# A helical minibinder against a NepR domain protein

The target was an anti-sigma factor NepR domain-containing protein from Sphingomonadaceae, and the sequence used may represent just one domain. Its binding site was formed by several helical segments, a connecting loop and residues near the N-terminus.

Target sequence: MMQFDIEAVRAQVRAMDYVRGTPDEVEQWRQDDAESRANLAIEDMALAPNEAELFDMLLEEAVPPALVSKIVQGLVQNGPAEPPA

The starting design was a helical minibinder of 92 residues: SPEELAAAVAFLAGVVKSNLLLVLILLLAKGSRFTPEERAAFTARLQELVEQYGEIVARNESGEIGDEEAIEELSEVSEDYRELIRRMKAAI

A model of the two together, with the target as the first chain:
Amino acid sequence: MMQFDIEAVRAQVRAMDYVRGTPDEVEQWRQDDAESRANLAIEDMALAPNEAELFDMLLEEAVPPALVSKIVQGLVQNGPAEPPA
Amino acid sequence: SPEELAAAVAFLAGVVKSNLLLVLILLLAKGSRFTPEERAAFTARLQELVEQYGEIVARNESGEIGDEEAIEELSEVSEDYRELIRRMKAAI
Repeated sequence: MMQFDIEAVRAQVRAMDYVRGTPDEVEQWRQDDAESRANLAIEDMALAPNEAELFDMLLEEAVPPALVSKIVQGLVQNGPAEPPA
Repeated sequence: SPEELAAAVAFLAGVVKSNLLLVLILLLAKGSRFTPEERAAFTARLQELVEQYGEIVARNESGEIGDEEAIEELSEVSEDYRELIRRMKAAI
């Protein structure tokens, strides 16, 4: 069971230089996220609470999908995403 | 009509973003079910698709490609995401 230090990831995200989504973009991404979670839950692939919290935090920080991808891939391979050089 | 083409571009961009999130959830929730080789392959393919999407959007916004061309390229990326999702579900 993977457990993520959500506040450590949040700090790493806040240290990155990225363009936050607009409120409208974030709302669309929130809807996309909810649909994806629901689709997987039907197939018994529901997110654990800590995993859901990670995606919730990324939406709170208005992180665009491409950067979300980079962060998640880093966590799957070797823990929290590497900070930019 | 220009308006219809722009709406189609926006729609396809939304489809690609939804597919991206689905892949990310699979990696996070079921990633331990993949072999290290499978995870590396899925991750590498995902990175390629993310880069292709970004390039298409940038080229369309700059005017390098028009909306008809962007629709065609976004449709291909969407199909590639669907194939990746099928591969990932089959590996679980």

Every structure and every judgment about binding here came from computation, and none was measured. Each mutant was made from the best design so far, called the template, and was compared with it. A mutation was carried forward only if it ranked better.

## The far end of the binder's first helix

The first mutant was Leu27Lys. The starting design could not be placed reliably on the target, so binder Leu27 had no assignable partners. The result was a predicted loss. The mutant's placement was also uncertain, which left no contacts to explain the difference.

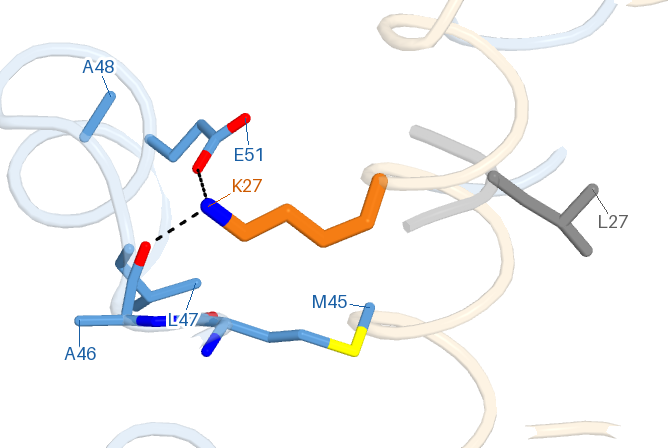
Leu27Lys is shown with the old binder laid onto the new pose, the old side chain in gray, the new one in orange, and target Met45 through Ala48 and Glu51 in blue. Throughout, dashed lines are the polar contacts of just the one model drawn; the text goes by what most predictions agree on, which may be fewer bonds.

Ala29Lys was made on the same template, so the alanine's contacts were likewise unknown. Computed binding went up, and this mutant became the template. The binder now had a defined pose, in which Lys29 lay against target Met45, hydrogen-bonded to the backbone of Ala46 and formed a salt bridge with Glu51. A long side chain could probably reach along this loop and steady the helix as alanine could not.

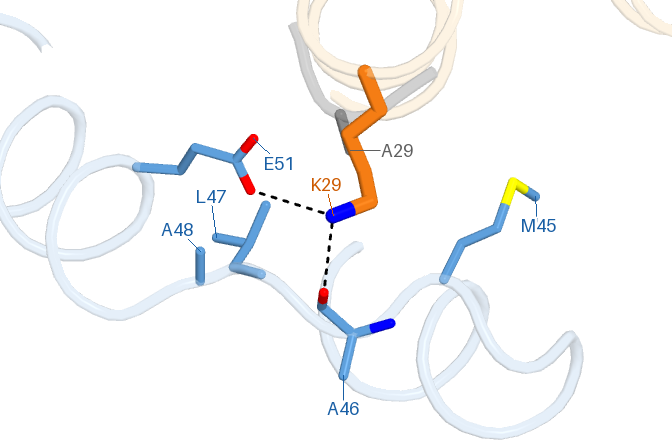
Ala29Lys is shown with target Met45, Ala46, Leu47, Ala48 and Glu51.

Lys29Leu put a branched hydrocarbon in place of the lysine that touched target Met45, Ala46 and Glu51. This brought a large predicted loss, and the complex could no longer be modelled with confidence. Leucine may have lacked the reach and flexibility to follow the loop.

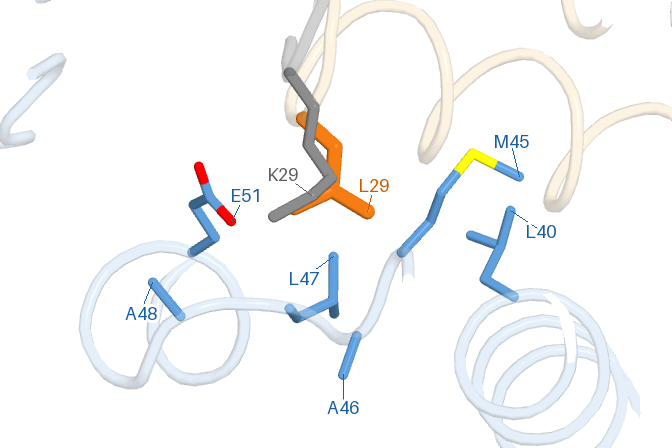
Lys29Leu appears beside target Leu40, Met45 through Ala48, and Glu51.

Lys29Tyr exchanged the same lysine, with its loop contacts and salt bridge, for an aromatic residue. It was predicted to diminish binding. The tyrosine rested against target Glu51 but did not engage Met45 or Ala46, suggesting that a rigid ring fitted the loop poorly.

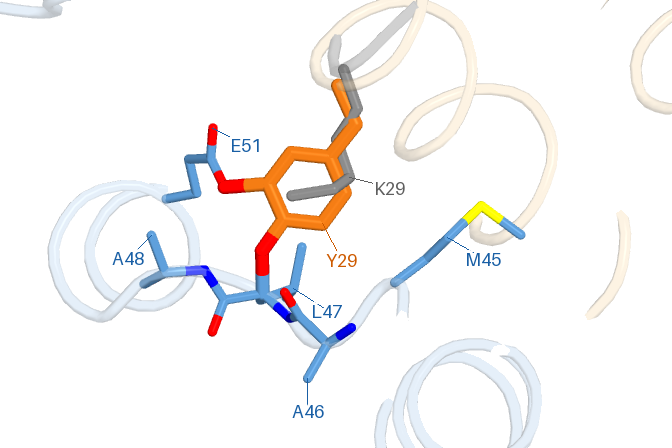
Lys29Tyr is drawn with target Met45 through Ala48 and Glu51.

## Along the contact face of the first helix

Lys17Leu, at the other end of the contact face, replaced a lysine that lay against target Asp32 and formed a salt bridge with it. Computed binding was essentially unchanged, and the template kept its lysine. The leucine touched target Pro65 instead, while binder Ser18 lost a hydrogen bond to the backbone of target Asp32. Either those polar interactions contributed little, or the new nonpolar contact made up for them.

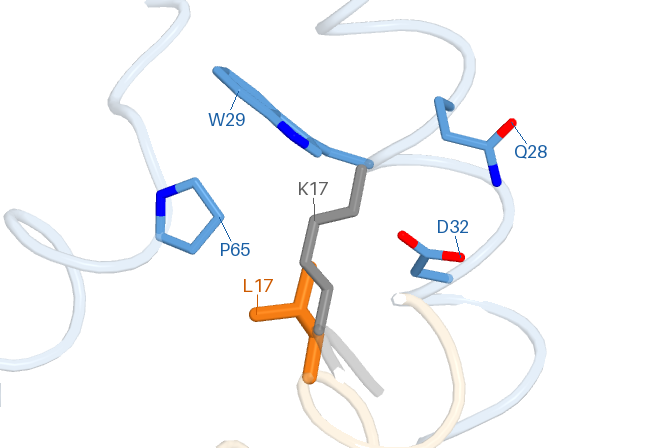
Lys17Leu is shown with target Gln28, Trp29, Asp32 and Pro65.

Leu28Pro changed a leucine nestled among target Phe4, Leu54, Phe55 and Val72. Computed binding fell steeply, and no reliable pose remained. Proline has no backbone amide hydrogen to donate within a helix and cannot fill the space of a leucine, so it probably disturbed both the helix and its hydrophobic packing.

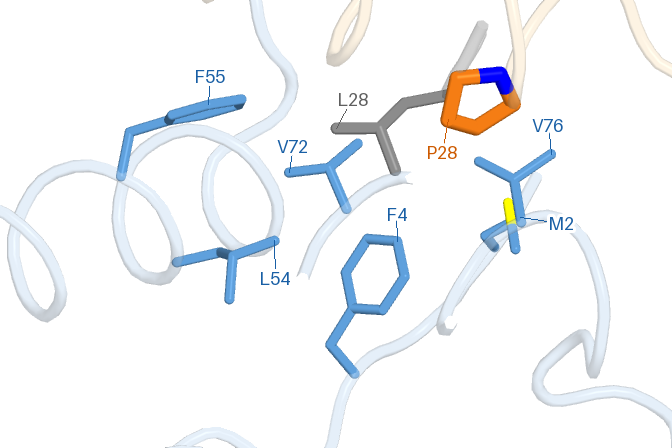
The Leu28Pro mutant is laid onto the earlier design's pose, near target Phe4, Leu54, Phe55 and Val72.

Ile25Lys altered the middle of the face, where the isoleucine touched target Leu40, Leu47 and Phe55. The predicted gain was large, and this mutant became the template, now carrying Ile25Lys/Ala29Lys. The lysine kept those hydrophobic partners and added a salt bridge to target Asp33, a hydrogen bond to Ser36 and packing against Ser36 and Arg37. Binder Ser18 also settled against target Asp32 and Glu35, and binder Leu28 against target Glu51. Lysine seemed to do two jobs, its methylenes standing in for isoleucine while its amino group reached polar partners beyond.

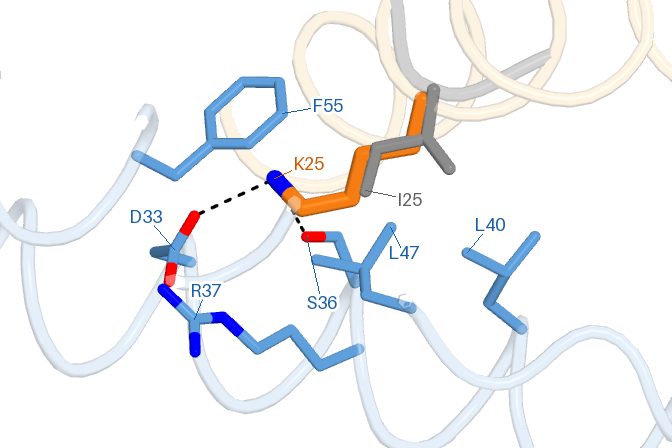
Ile25Lys is shown among target Asp33, Ser36, Arg37, Leu40, Leu47 and Phe55.

Lys30Tyr replaced a lysine whose only partner was target Met45. It was predicted to be harmless but no improvement, and was not kept. The tyrosine also leaned on Met45, which suggested that either side chain could supply this contact. Elsewhere, binder Leu24 and Leu28 picked up target Phe55 and Leu54, respectively, while binder Leu26 let go of Met45.

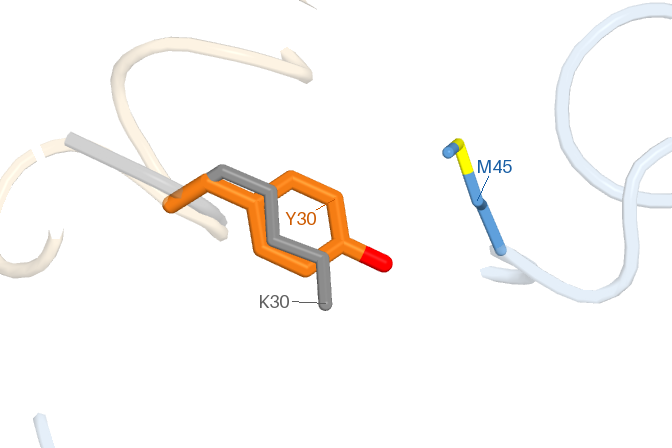
Lys30Tyr is drawn next to target Met45.

Lys25Asp reversed the charge of the residue that linked target Asp33 and Ser36 with the hydrophobic patch. A large predicted loss followed. The aspartate still hydrogen-bonded to Ser36 and touched target Leu40, Leu47 and Phe55, but the salt bridge was gone, and new contacts elsewhere on the helix did not compensate. A carboxylate was probably costly to bury among nonpolar groups, especially in the vicinity of Asp33.

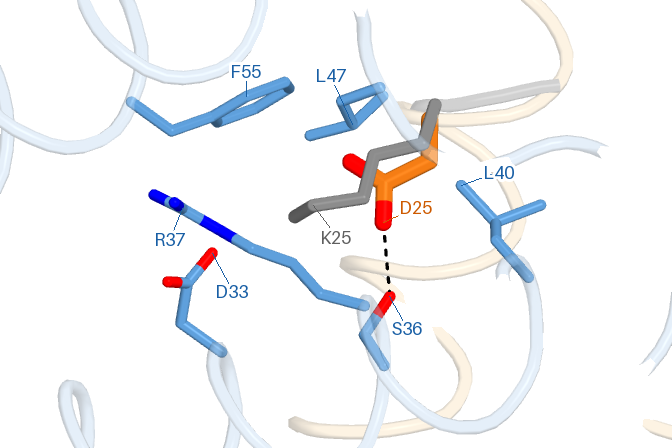
Lys25Asp appears with target Asp33, Ser36, Arg37, Leu40, Leu47 and Phe55.

Lys17Arg kept the positive charge at a position that, in this template, touched target Trp29, Asp32 and Pro65. Computed binding held level. Arginine reproduced those contacts, including the salt bridge to Asp32, so the two basic residues appeared interchangeable here.

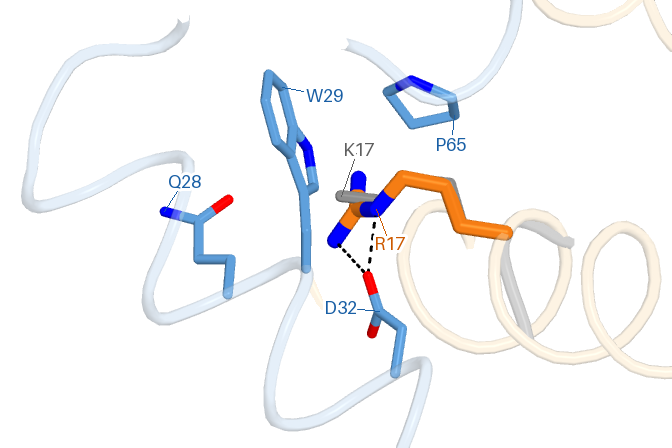
Lys17Arg is shown beside target Gln28, Trp29, Asp32 and Pro65.

## Around target Leu40 and the adjoining loop

Leu22Ser put a small polar residue where a leucine had rested on target Leu40. There was no clear predicted gain or loss. The serine hydrogen-bonded to target Ser36 through both its side chain and its backbone, and neighboring contacts shifted, with binder Lys25 gaining a hydrogen bond to the backbone of target Asp33. The new polar interactions may have offset the lost packing.

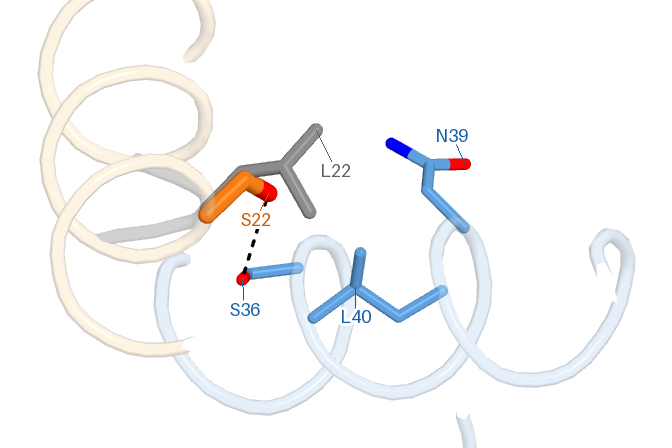
Leu22Ser is drawn with target Ser36, Asn39 and Leu40.

Lys29Met removed the charge from the residue that lay along target Met45 and Ala46, bonded to the Ala46 backbone and paired with Glu51. The mutation was predicted to be harmless, though with no gain the lysine stayed. Methionine gave up the polar interactions but packed against target Leu40, Met45, Ala46 and Leu47. Taken with alanine, leucine and tyrosine, this implied that position 29 needed a long, flexible, unbranched side chain more than it needed a charge.

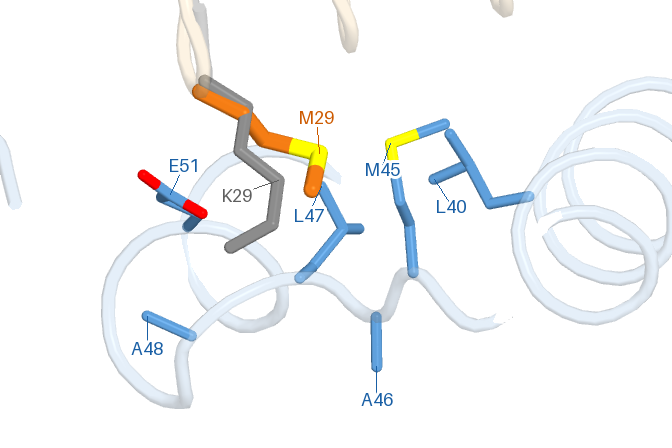
Lys29Met is shown with target Leu40, Met45 through Ala48, and Glu51.

## The center of the site and its flanks

Leu27Ile changed a residue that only grazed target Val76. Computed binding stayed about where it was. Isoleucine sat more fully against Val76, but binder Leu28 lost touch with target Val72, and binder Leu46 with target Gln73. These small shifts plausibly cancelled out.

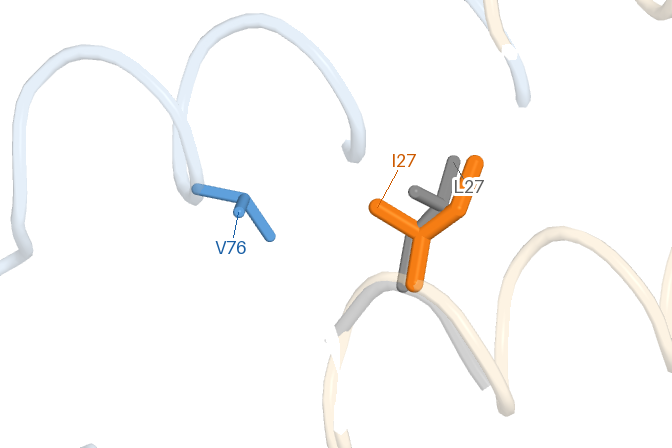
Leu27Ile appears next to target Val76.

Lys25Ala put a methyl group in place of the side chain that spanned target Asp33, Ser36, Arg37 and the hydrophobic patch. It was predicted to diminish binding greatly. Alanine reached only target Leu40. Alongside isoleucine and aspartate, this suggested that position 25 benefited from both nonpolar length and a positive tip.

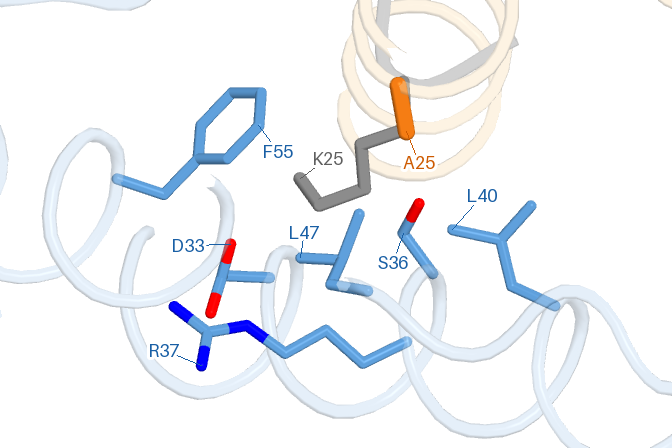
Lys25Ala is drawn among target Asp33, Ser36, Arg37, Leu40, Leu47 and Phe55.

Ser18Asn enlarged a serine that sat against target Asp32 and Glu35 and hydrogen-bonded to the backbone of Ser36. Computed binding went down sharply. Asparagine kept the hydrogen bond and the Glu35 contact, and packed against Ser36 in place of Asp32. Space may have been tight here, but so modest a change in contacts did not explain the size of the loss.

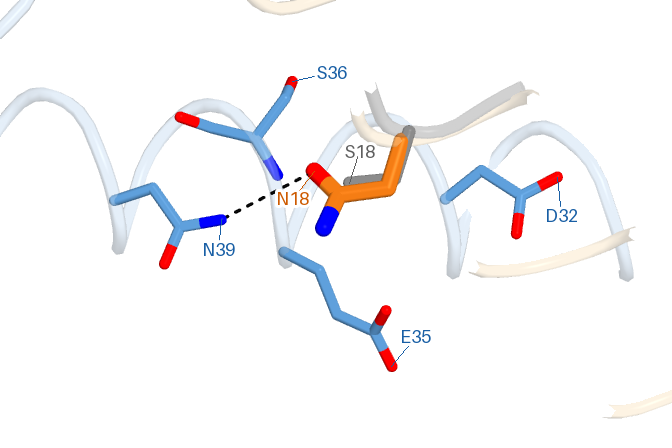
Ser18Asn is shown with target Asp32, Glu35, Ser36 and Asn39.

Leu21Trp introduced an indole ring where leucine had touched target Asp32 and Asp33. This was predicted to be very harmful. Tryptophan retained those partners and also reached target Phe55, Leu59 and Val68. However, binder Lys17 lost its salt bridge to target Asp32 and its contact with Pro65, and binder Leu46 parted from target Gln73. The bulky ring may have shifted the binder in its seat, costing more than the added packing returned.

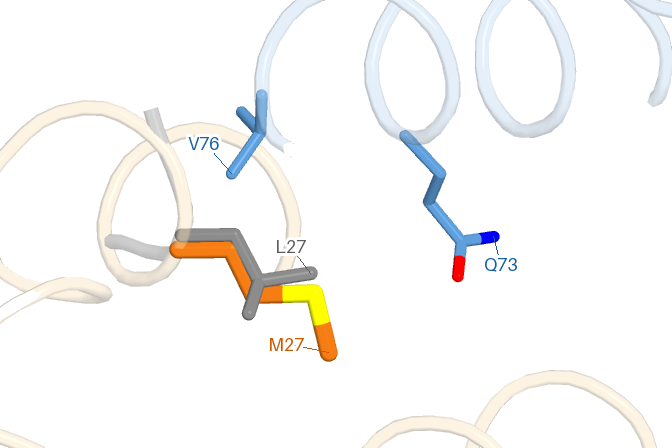
Leu27Met is shown beside target Gln73 and Val76.



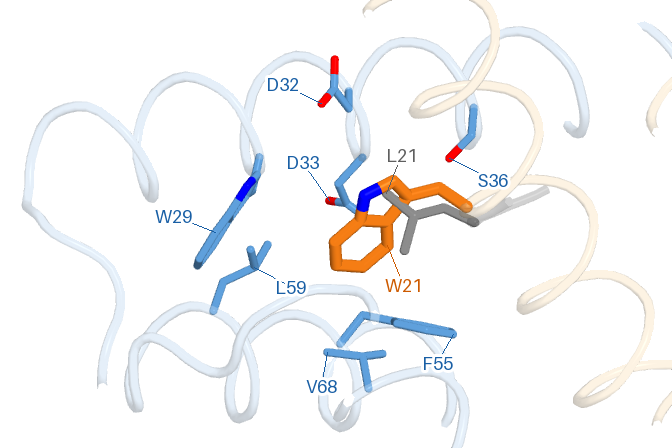
Leu21Trp appears with target Asp32, Asp33, Phe55, Leu59 and Val68.

Leu27Met, which came between Ser18Asn and Leu21Trp, changed the leucine that just brushed target Val76. Computed binding was little altered. Methionine only skimmed target Gln73 and Val76, as might be expected at the rim of the site.

Leu26Glu placed an acid where leucine had covered target Leu40 and Met45. The outcome was a predicted loss. Glutamate kept the Leu40 contact but lost Met45 and lay close to target Glu43, so charge repulsion and poorer packing were both likely causes.

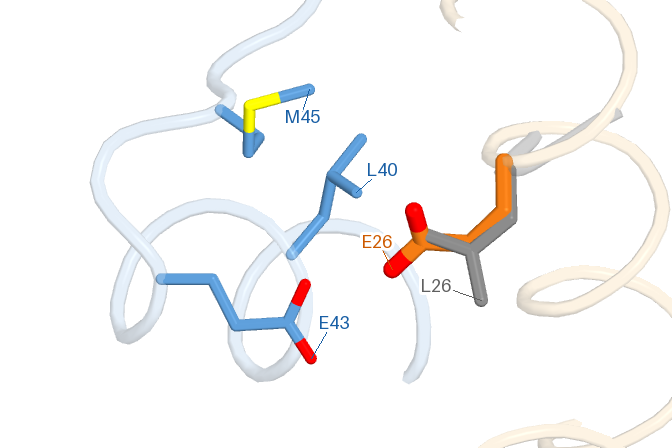
Leu26Glu is drawn with target Leu40, Glu43 and Met45.

## The interface as a whole

The best design was Ile25Lys/Ala29Lys, a large predicted gain over the start, with a confidently modelled interface.

Its sequence: SPEELAAAVAFLAGVVKSNLLLVLKLLLKKGSRFTPEERAAFTARLQELVEQYGEIVARNESGEIGDEEAIEELSEVSEDYRELIRRMKAAI

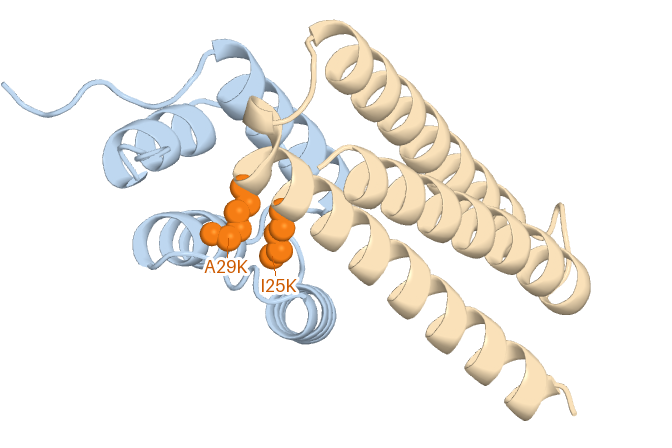
The whole final complex is shown with the target in pale blue, the binder in pale orange and the Ile25Lys/Ala29Lys side chains as orange spheres.

The predictions favored an interface carried mainly by the binder's first helix. The second helix added Leu46 and Val50 against target Gln73 and Ala66, and the third paired Lys89 with target Glu43, though none of these was varied.

At binder position 25 they favored lysine, which crossed target Leu40, Leu47 and Phe55 to reach Asp33 and Ser36. At position 29 they favored a long, flexible side chain, lysine or methionine, along the target's loop. Binder Leu28 sat in a hydrophobic pocket, although only proline was compared with it, and binder Ser18, Leu21 and Leu26 each outranked the one alternative tried. Positions 17, 22 and 30 tolerated their substitutions, and position 27 accepted isoleucine or methionine, while lysine there ranked worse in an uncertain pose.

The predictions argued against a short or acidic residue at 25, alanine, leucine or tyrosine at 29, proline at 28, extra bulk at 18 or 21, and an acid at 26 facing target Glu43.